The binder covers a long, helical stretch of a bacterial mobilization protein, where leucines and aromatic side chains alternate with polar ones, and reaches the loops at either end.

Target sequence: MEKRTRPKQIKFWATEEELKEINKRVKESKLTKQEYLLRSSLNKKITVIPGLKEILLELSKEGNNLSNFYRQLKINGQADAEKILEMQEKLNNLWDLIDETLKEGRGDE

Starting binder, a three-helix miniprotein of 93 residues: SQEEKDKAELERVSAELAKELAQVKELVAEVEFDDSEDARLPKQKYKDMMQSVSDLERVVATPRITFKLKAEAVSIAVDQAIAFKTLLELALQ

A model of the two together, with the target as the first chain:
């Protein structure tokens, strides 16, 4: 007897194969079909931009280096100044890649 | 004193890290429902970054490490978080 909080309905047609895939994803999500479809259609998604994967892979390498650096710093109680500078320089290089990717208008090579 | 200045700097960069990580977490929550191949690397990078932050927290908790060195270590994590945040902001539609 409670009024619908979502009073509008959307209908669409699917092939048998599309329905099977949707039902599989709904089951894996552990959501109701309604919740799955709403979240799937309304949530933001990652858009591939040129260079994004390359930058993320470099950022991943730096993250591994940072974890190792922090573990050694905890053990040793001090850090090699050269290693600190290396970490900073890798981040500067990542910022250069990000800036090149973002150049407005056209991108300067 | 120099030690007091170094401790204040550590507090400042630690607050900055917490702010940036909260913003990254909000952006990552938006991609949690994205099962595409394109979302796998960002999700993995978030997990890797949070592991390095956990390791950094152990550094900050270690008494024999100077406040100056702790602040330098935290500043590196701040820069990493801002870079990742920038990439997510660009990539999310």
């Amino acid at each position: 007897m409670e009024k619908r909080t979502r009073p509008k309905q959307i209908k669409f047609w699917a092939t048998e194969e599309e329905l099977k895939e949707i039902n599989k994803r709904v089951k894996e999500s552990k959501l109701t079909k309604q919740e799955y479809l709403l979240r799937s259609s309304l949530n933001k998604k990652i858009t591939v931009i040129p260079g994004l994967k390359e930058i993320l892979l470099e950022l991943s390498k730096e993250g591994n280096n940072l974890s190792n650096f922090y573990r050694q710093l905890k053990i040793n109680g001090q850090a090699d100044a050269e290693k600190i500078l290396e970490m900073q320089e890798k981040l500067n290089n990542l910022w250069d890649l990000i800036d090149e990717t973002l150049k407005e208008g056209r991108g300067d090579e | 004193s120099q030690e007091e200045k170094d401790k204040a700097e550590l507090e400042r960069v630690s607050a900055e890290l917490a702010k940036e990580l909260a913003q990254v977490k909000e952006l990552v929550a938006e991609v949690e429902f994205d099962d595409s191949e394109d979302a796998r690397l960002p999700k993995q990078k978030y997990k890797d970054m949070m592991q390095s932050v956990s390791d950094l927290e152990r550094v900050v908790a270690t008494p024999r490490i100077t406040f100056k060195l702790k602040a330098e270590a935290v500043s590196i994590a701040v820069d990493q978080a801002i870079a990742f945040k920038t990439l997510l902001e660009l990539a999310l539609q």

All structures and outcomes here are computed, and none has been checked by experiment. Each design makes substitutions in the parent, meaning the best binder so far, and only an improvement replaces that parent.

## Design 1: Leu56Tyr

Under Leu56Tyr, the interface is predicted to become far weaker. Binder Leu56 rests against target Tyr70, and the variant has no reliable bound model. A bulky ring may simply not fit there.

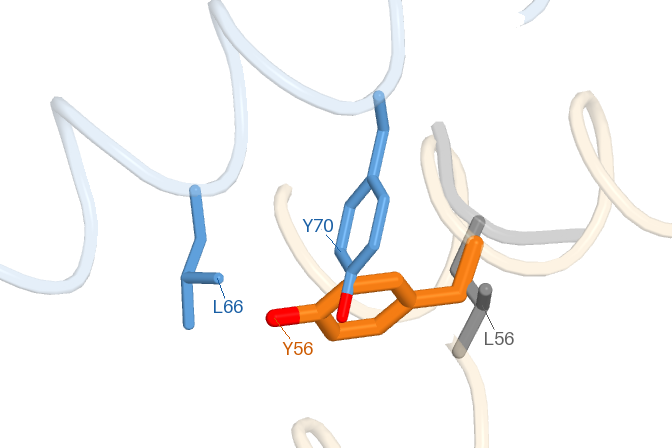
Leu56Tyr laid onto the parent's pose near target Leu66 and Tyr70, with the old side chain gray, the new one orange and target residues blue. Dashes in these pictures mark polar contacts in a single prediction; the text follows the consensus of the predictions, so the two can differ.

## Design 2: Pro42Leu + Gln80His

The modelled interface after Pro42Leu + Gln80His is plausibly more stable, so both carry forward. Binder Leu42 keeps proline's contacts with target Ile46 and Leu56, and probably suits the helix better. Binder His80 extends glutamine's contact with target Leu66 to Leu59, Glu62 and Leu91. Either substitution could be responsible.

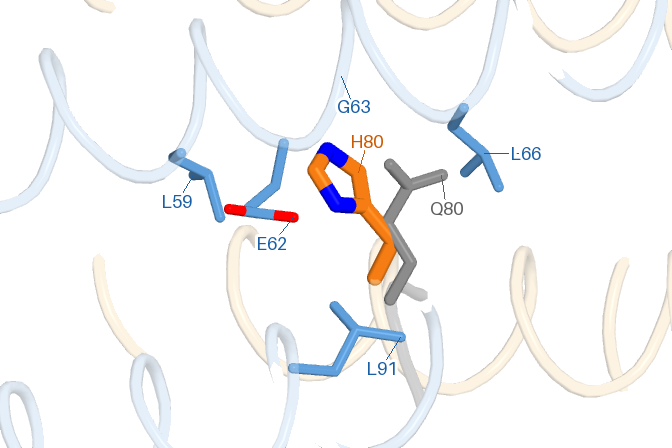
Gln80His among target Leu59, Glu62, Leu66 and Leu91.

## Design 3: Ile76Leu

Against the parent, Ile76Leu wins on predicted affinity and is kept. Leucine retains target Leu66, Met87 and Leu91 and adds Phe69 and Gln88. Branching farther from the backbone seems to fit this largely hydrophobic pocket better.

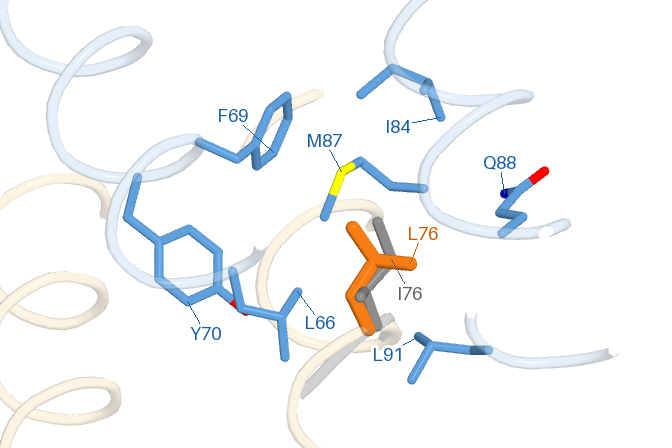
Ile76Leu among target Leu66, Phe69, Met87, Gln88 and Leu91.

## Design 4: Phe33Leu

With Phe33Leu applied, binding is expected to be maintained, and the parent stays. In this binder loop, leucine still meets target Tyr36, Arg39 and Ser40, while a backbone hydrogen bond replaces the packing against target Asn43.

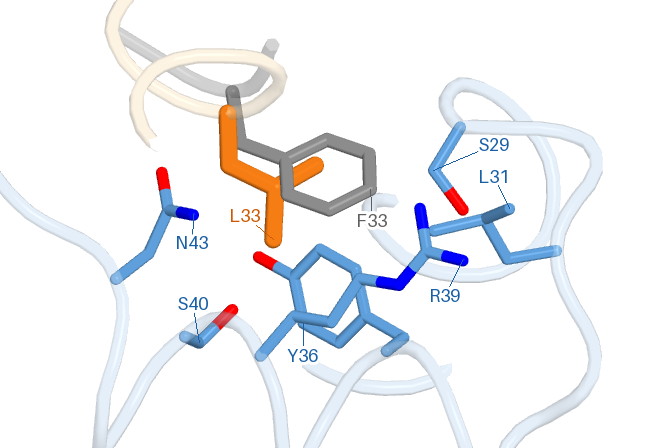
Phe33Leu near target Tyr36, Arg39, Ser40 and Asn43.

## Design 5: Phe33Ala

In the presence of Phe33Ala, predicted binding appears essentially unaffected. Alanine gives up all of phenylalanine's steady target contacts. Since leucine also ties, this patch probably contributes little.

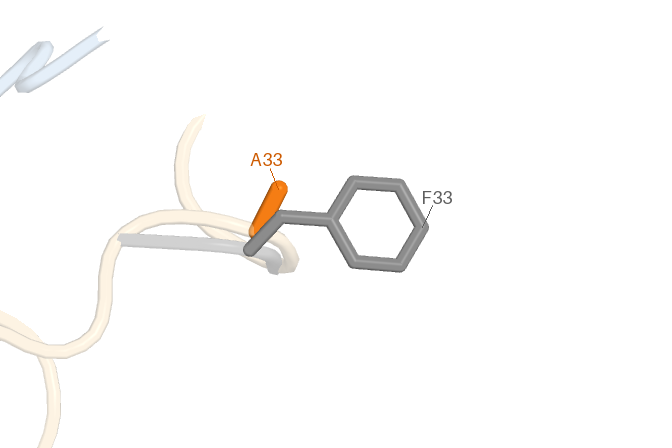
Phe33Ala with the old binder laid onto the new pose and no target residue close enough to draw.

## Design 6: Leu69Val

Computed affinity following Leu69Val turns out lower. From the binder's third helix, leucine reaches target Leu73, Gln78, Ala79 and Ile84. Valine keeps only Leu73, which suggests it is too short.

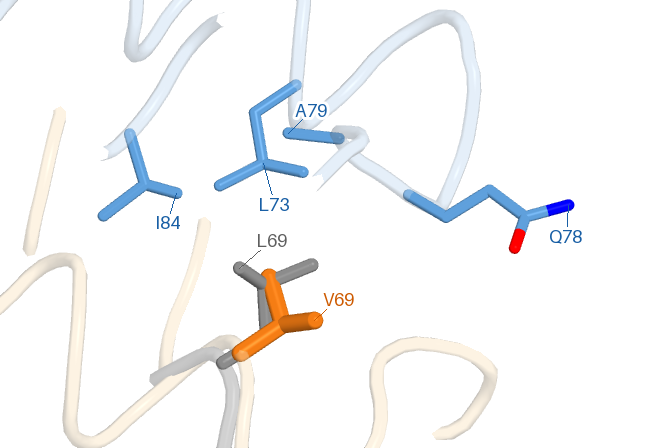
Leu69Val near target Leu73, Gln78, Ala79 and Ile84.

## Design 7: Asp35Gln + Arg64Thr

Under Asp35Gln + Arg64Thr, the interface is expected to become much weaker, with no dependable placement of the binder. Both are loop positions. Binder Asp35 has no lasting target contact, whereas Arg64 hydrogen-bonds to the backbone of target Lys74 and Ile75 at a helix end. Losing that grip is the likelier cause, though neither substitution is tested alone.

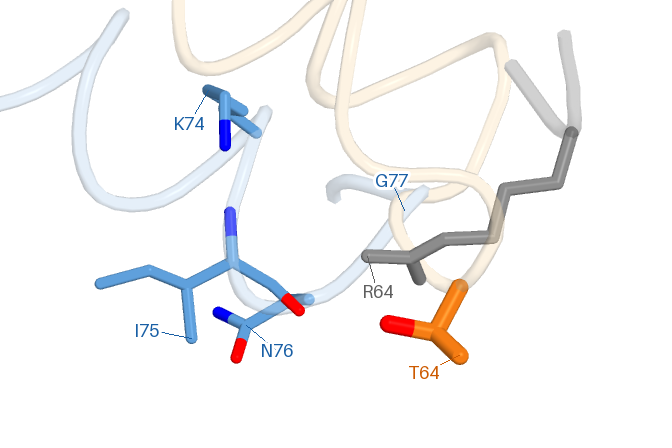
Arg64Thr laid onto the parent's pose near target Lys74, Ile75, Asn76 and Gly77.

## Design 8: Leu42Glu + Leu92Pro

After Leu42Glu + Leu92Pro, the predicted interface is far less stable, and no convincing complex emerges. Glutamate puts a charge where leucine meets target Ile46 and Leu56. Binder Leu92 only grazes target Lys44 and Ile46, but proline could distort the end of the third helix. Either might do the damage.

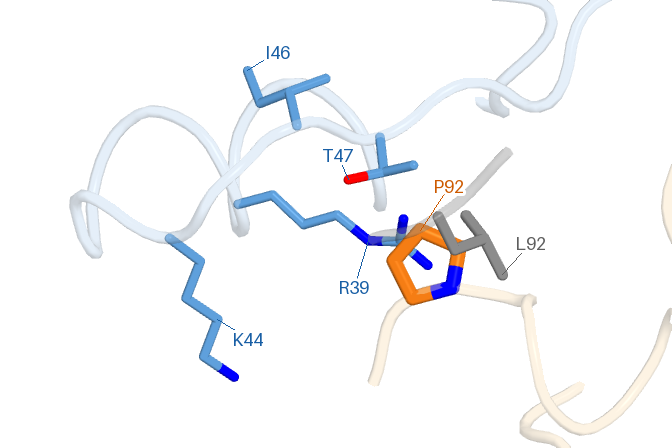
Leu92Pro near target Arg39, Lys44, Ile46 and Thr47.

## Design 9: Leu41Val + Leu56Tyr

Against the parent, Leu41Val + Leu56Tyr loses heavily on predicted affinity and cannot be positioned reliably. Valine shortens a side chain lying against target Lys53 and Leu56, but the tyrosine causes a similar collapse by itself in design 1 and is the main suspect.

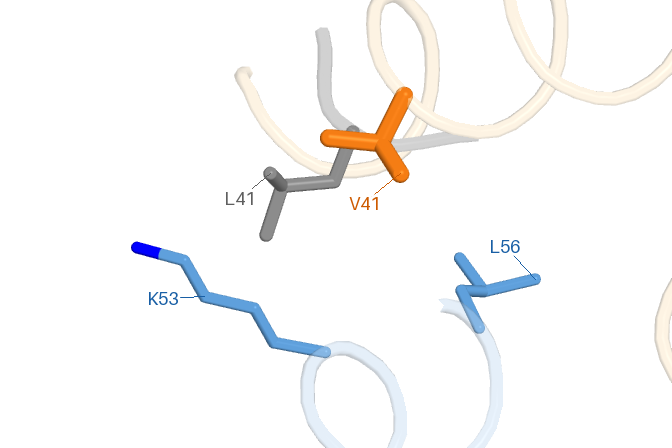
Leu41Val beside target Lys53 and Leu56.

## Design 10: Ala91Gln

With Ala91Gln applied, modelled binding is reduced. Alanine sits against target Ile46 and shares a backbone hydrogen bond with Thr47. Glutamine loses both and merely brushes target Thr47, Ile49 and Leu52, perhaps because its bulk holds the backbones apart.

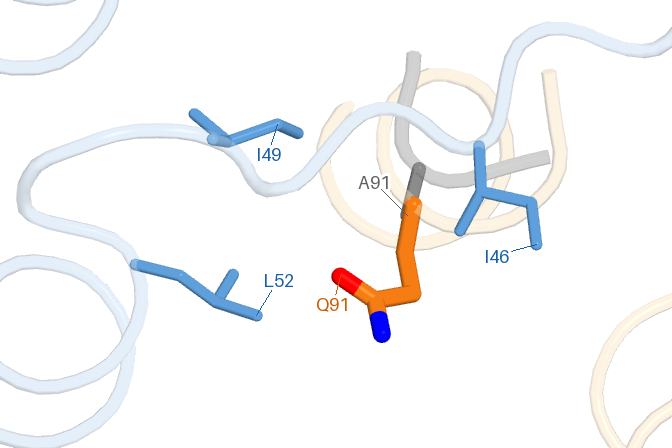
Ala91Gln near target Ile46, Ile49 and Leu52.

## Design 11: Ala73Val

In the presence of Ala73Val, predicted binding appears greatly diminished. Valine keeps alanine's packing and backbone hydrogen bond with target Tyr70 and even adds Phe69 and Leu73, so the local contacts don't explain the drop. Crowding may shift the binder, since its distant Asp34 and Lys45 lose hydrogen bonds to the target backbone.

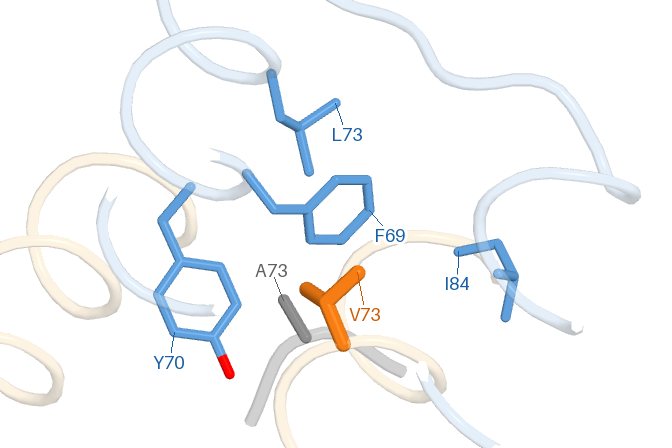
Ala73Val among target Phe69, Tyr70, Leu73 and Ile84.

## Design 12: Ser52Thr

Computed affinity following Ser52Thr turns out about unchanged. Threonine preserves serine's hydrogen bond from the second helix to target Ser67. Its added packing against target Leu66 and Tyr70 brings no net benefit.

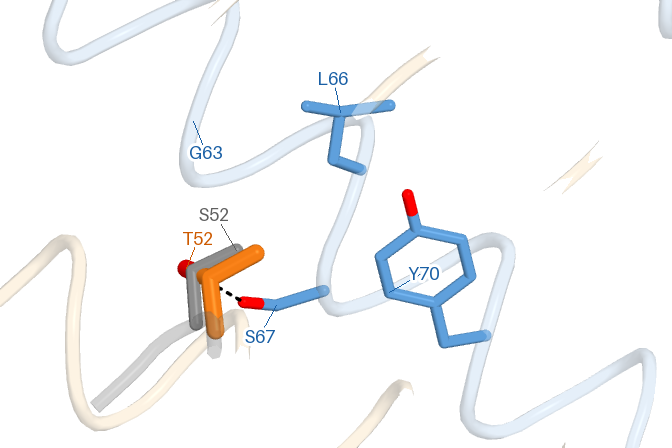
Ser52Thr near target Leu66, Ser67 and Tyr70.

## Design 13: Leu41Val + Arg58Lys

Under Leu41Val + Arg58Lys, the interface is predicted to become neither stronger nor weaker. Valine keeps target Leu56 but lets go of Lys53, and lysine lies against target Lys74 as arginine does. This tolerance further implicates the tyrosine in design 9.

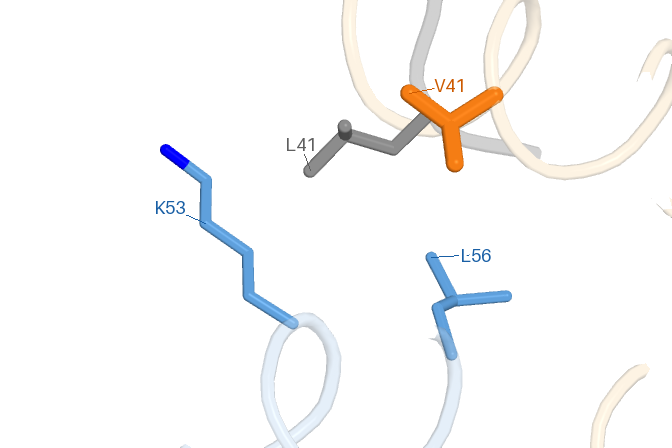
Leu41Val next to target Lys53 and Leu56.

## Design 14: Asp38Glu

The modelled interface after Asp38Glu is plausibly less stable. Glutamate keeps target Leu52 and adds Val48, while binder Asp34, Ser52 and His80 lose hydrogen bonds and Glu32 gains one. The longer acid may sit poorly against these hydrophobic neighbours and nudge the binder.

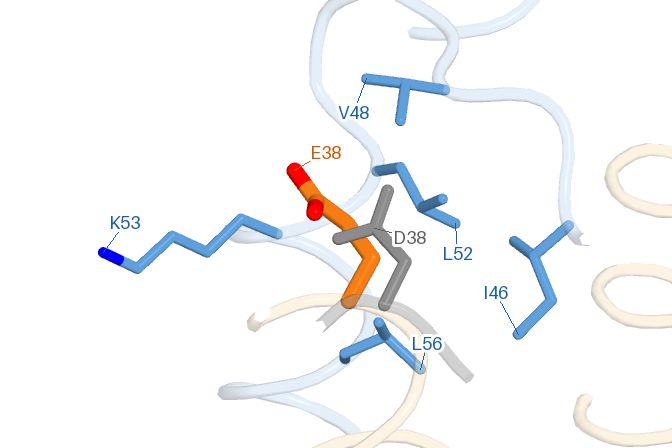
Asp38Glu near target Val48, Leu52 and Lys53.

## Design 15: Glu30Leu

Against the parent, Glu30Leu ties on predicted affinity. This first-helix position loses its salt bridge to target Lys44, but still touches that residue and gains a backbone hydrogen bond to it. The charge pair seems dispensable.

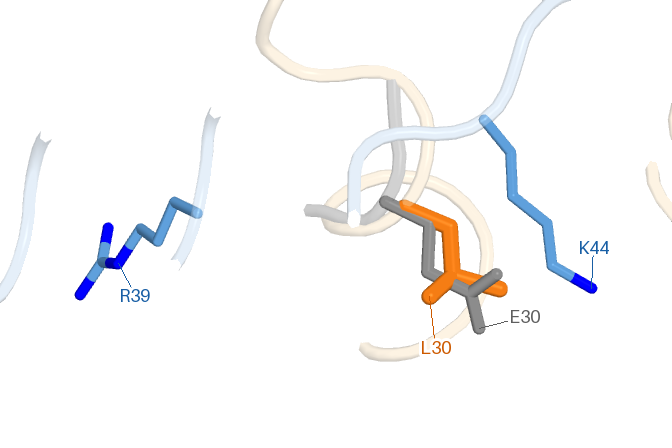
Glu30Leu near target Arg39 and Lys44.

## Design 16: Lys45Ala

With Lys45Ala applied, binding is expected to be enhanced, making this the new parent. Lysine lies against target Leu56 and Leu59 and hydrogen-bonds to the latter's backbone. Alanine forgoes that bond and settles against target Leu59 and Ser60. Removing a long, charged side chain from a leucine-rich surface may outweigh the loss.

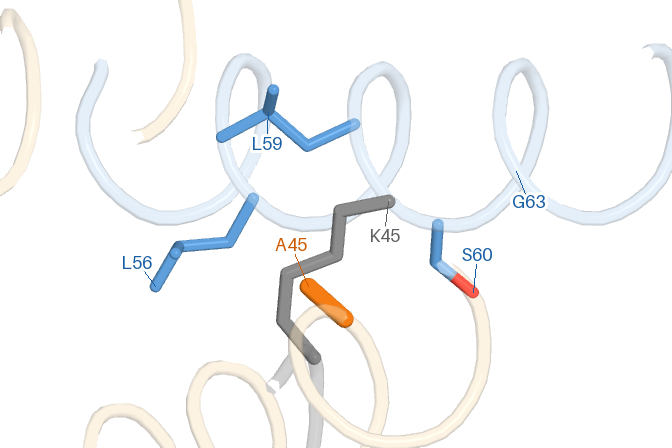
Lys45Ala near target Leu56, Leu59, Ser60 and Gly63.

## Design 17: Arg58Lys

In the presence of Arg58Lys alone, predicted binding appears unaffected. Both side chains are long and positive, and both rest against target Lys74. Binder Arg64 loses its hydrogen bond to the backbone of target Asn76 at no evident cost.

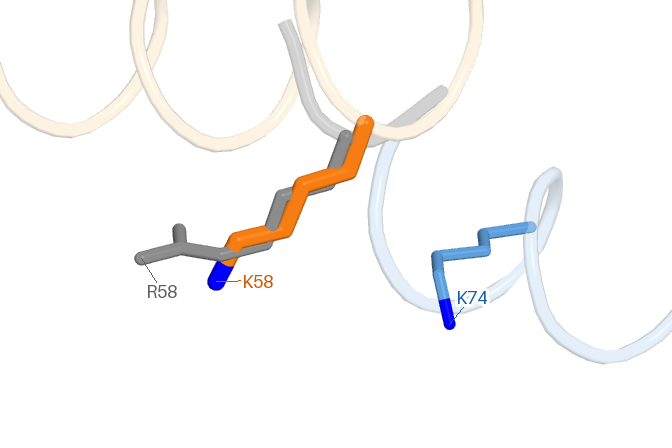
Arg58Lys beside target Lys74.

## Design 18: Arg58Trp

Computed affinity following Arg58Trp turns out much the same. Tryptophan takes over the contact with target Lys74, so this position seems fairly indifferent to charge and shape.

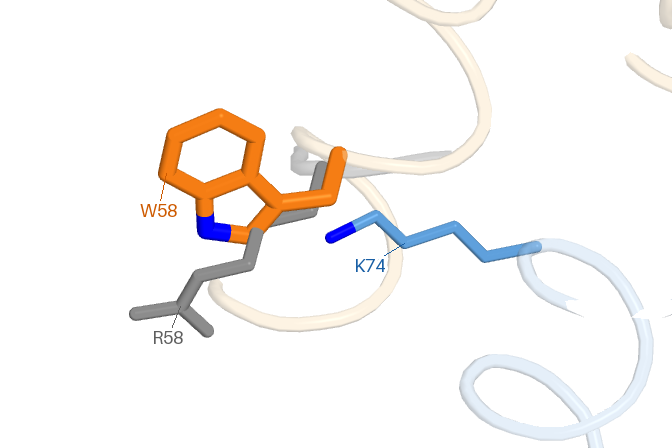
Arg58Trp beside target Lys74.

## What this target wants

The best binder overall is design 16, which carries Pro42Leu + Lys45Ala + Ile76Leu + Gln80His. It has a confidently modelled interface and is predicted to bind far better than the start.

Final sequence: SQEEKDKAELERVSAELAKELAQVKELVAEVEFDDSEDARLLKQAYKDMMQSVSDLERVVATPRITFKLKAEAVSLAVDHAIAFKTLLELALQ

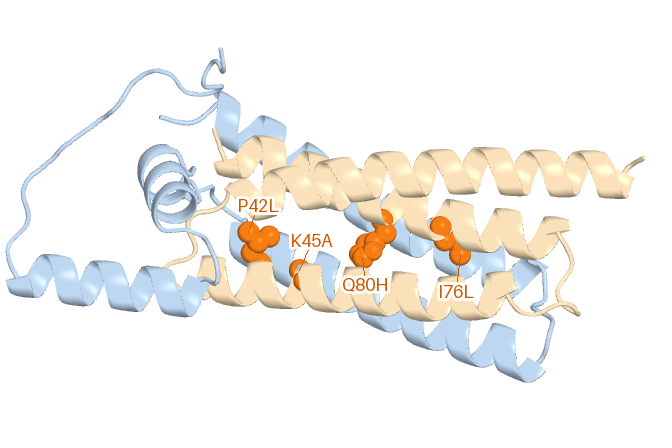
The final complex, with the target pale blue, the binder pale orange and side chains that differ from the start as orange spheres.

The predictions favor an interface carried by the binder's second and third helices, with side chains sized to the target's hydrophobic surface. Leucine does better than valine at binder position 69 and better than isoleucine at 76. Binder Leu42 and His80 are favored as a pair. Where the chains seem to run close, at binder positions 45, 73 and 91, alanine beats the larger residue tried. Binder Leu56 is worth keeping against target Tyr70, and so, less certainly, is binder Arg64 with its hydrogen bonds to the target backbone.

Binder positions 30, 33, 41, 52 and 58 tolerate the substitutions tried, without predicted gain. The clearest thing to avoid is extra bulk at binder positions 56 and 73, beside target Tyr70. The models also disfavor lengthening binder Asp38 to glutamate, and combining an acid at 42 with proline at 92. A side chain that touches more of the target can still lower predicted affinity, so check what the rest of the interface gives up to accommodate it.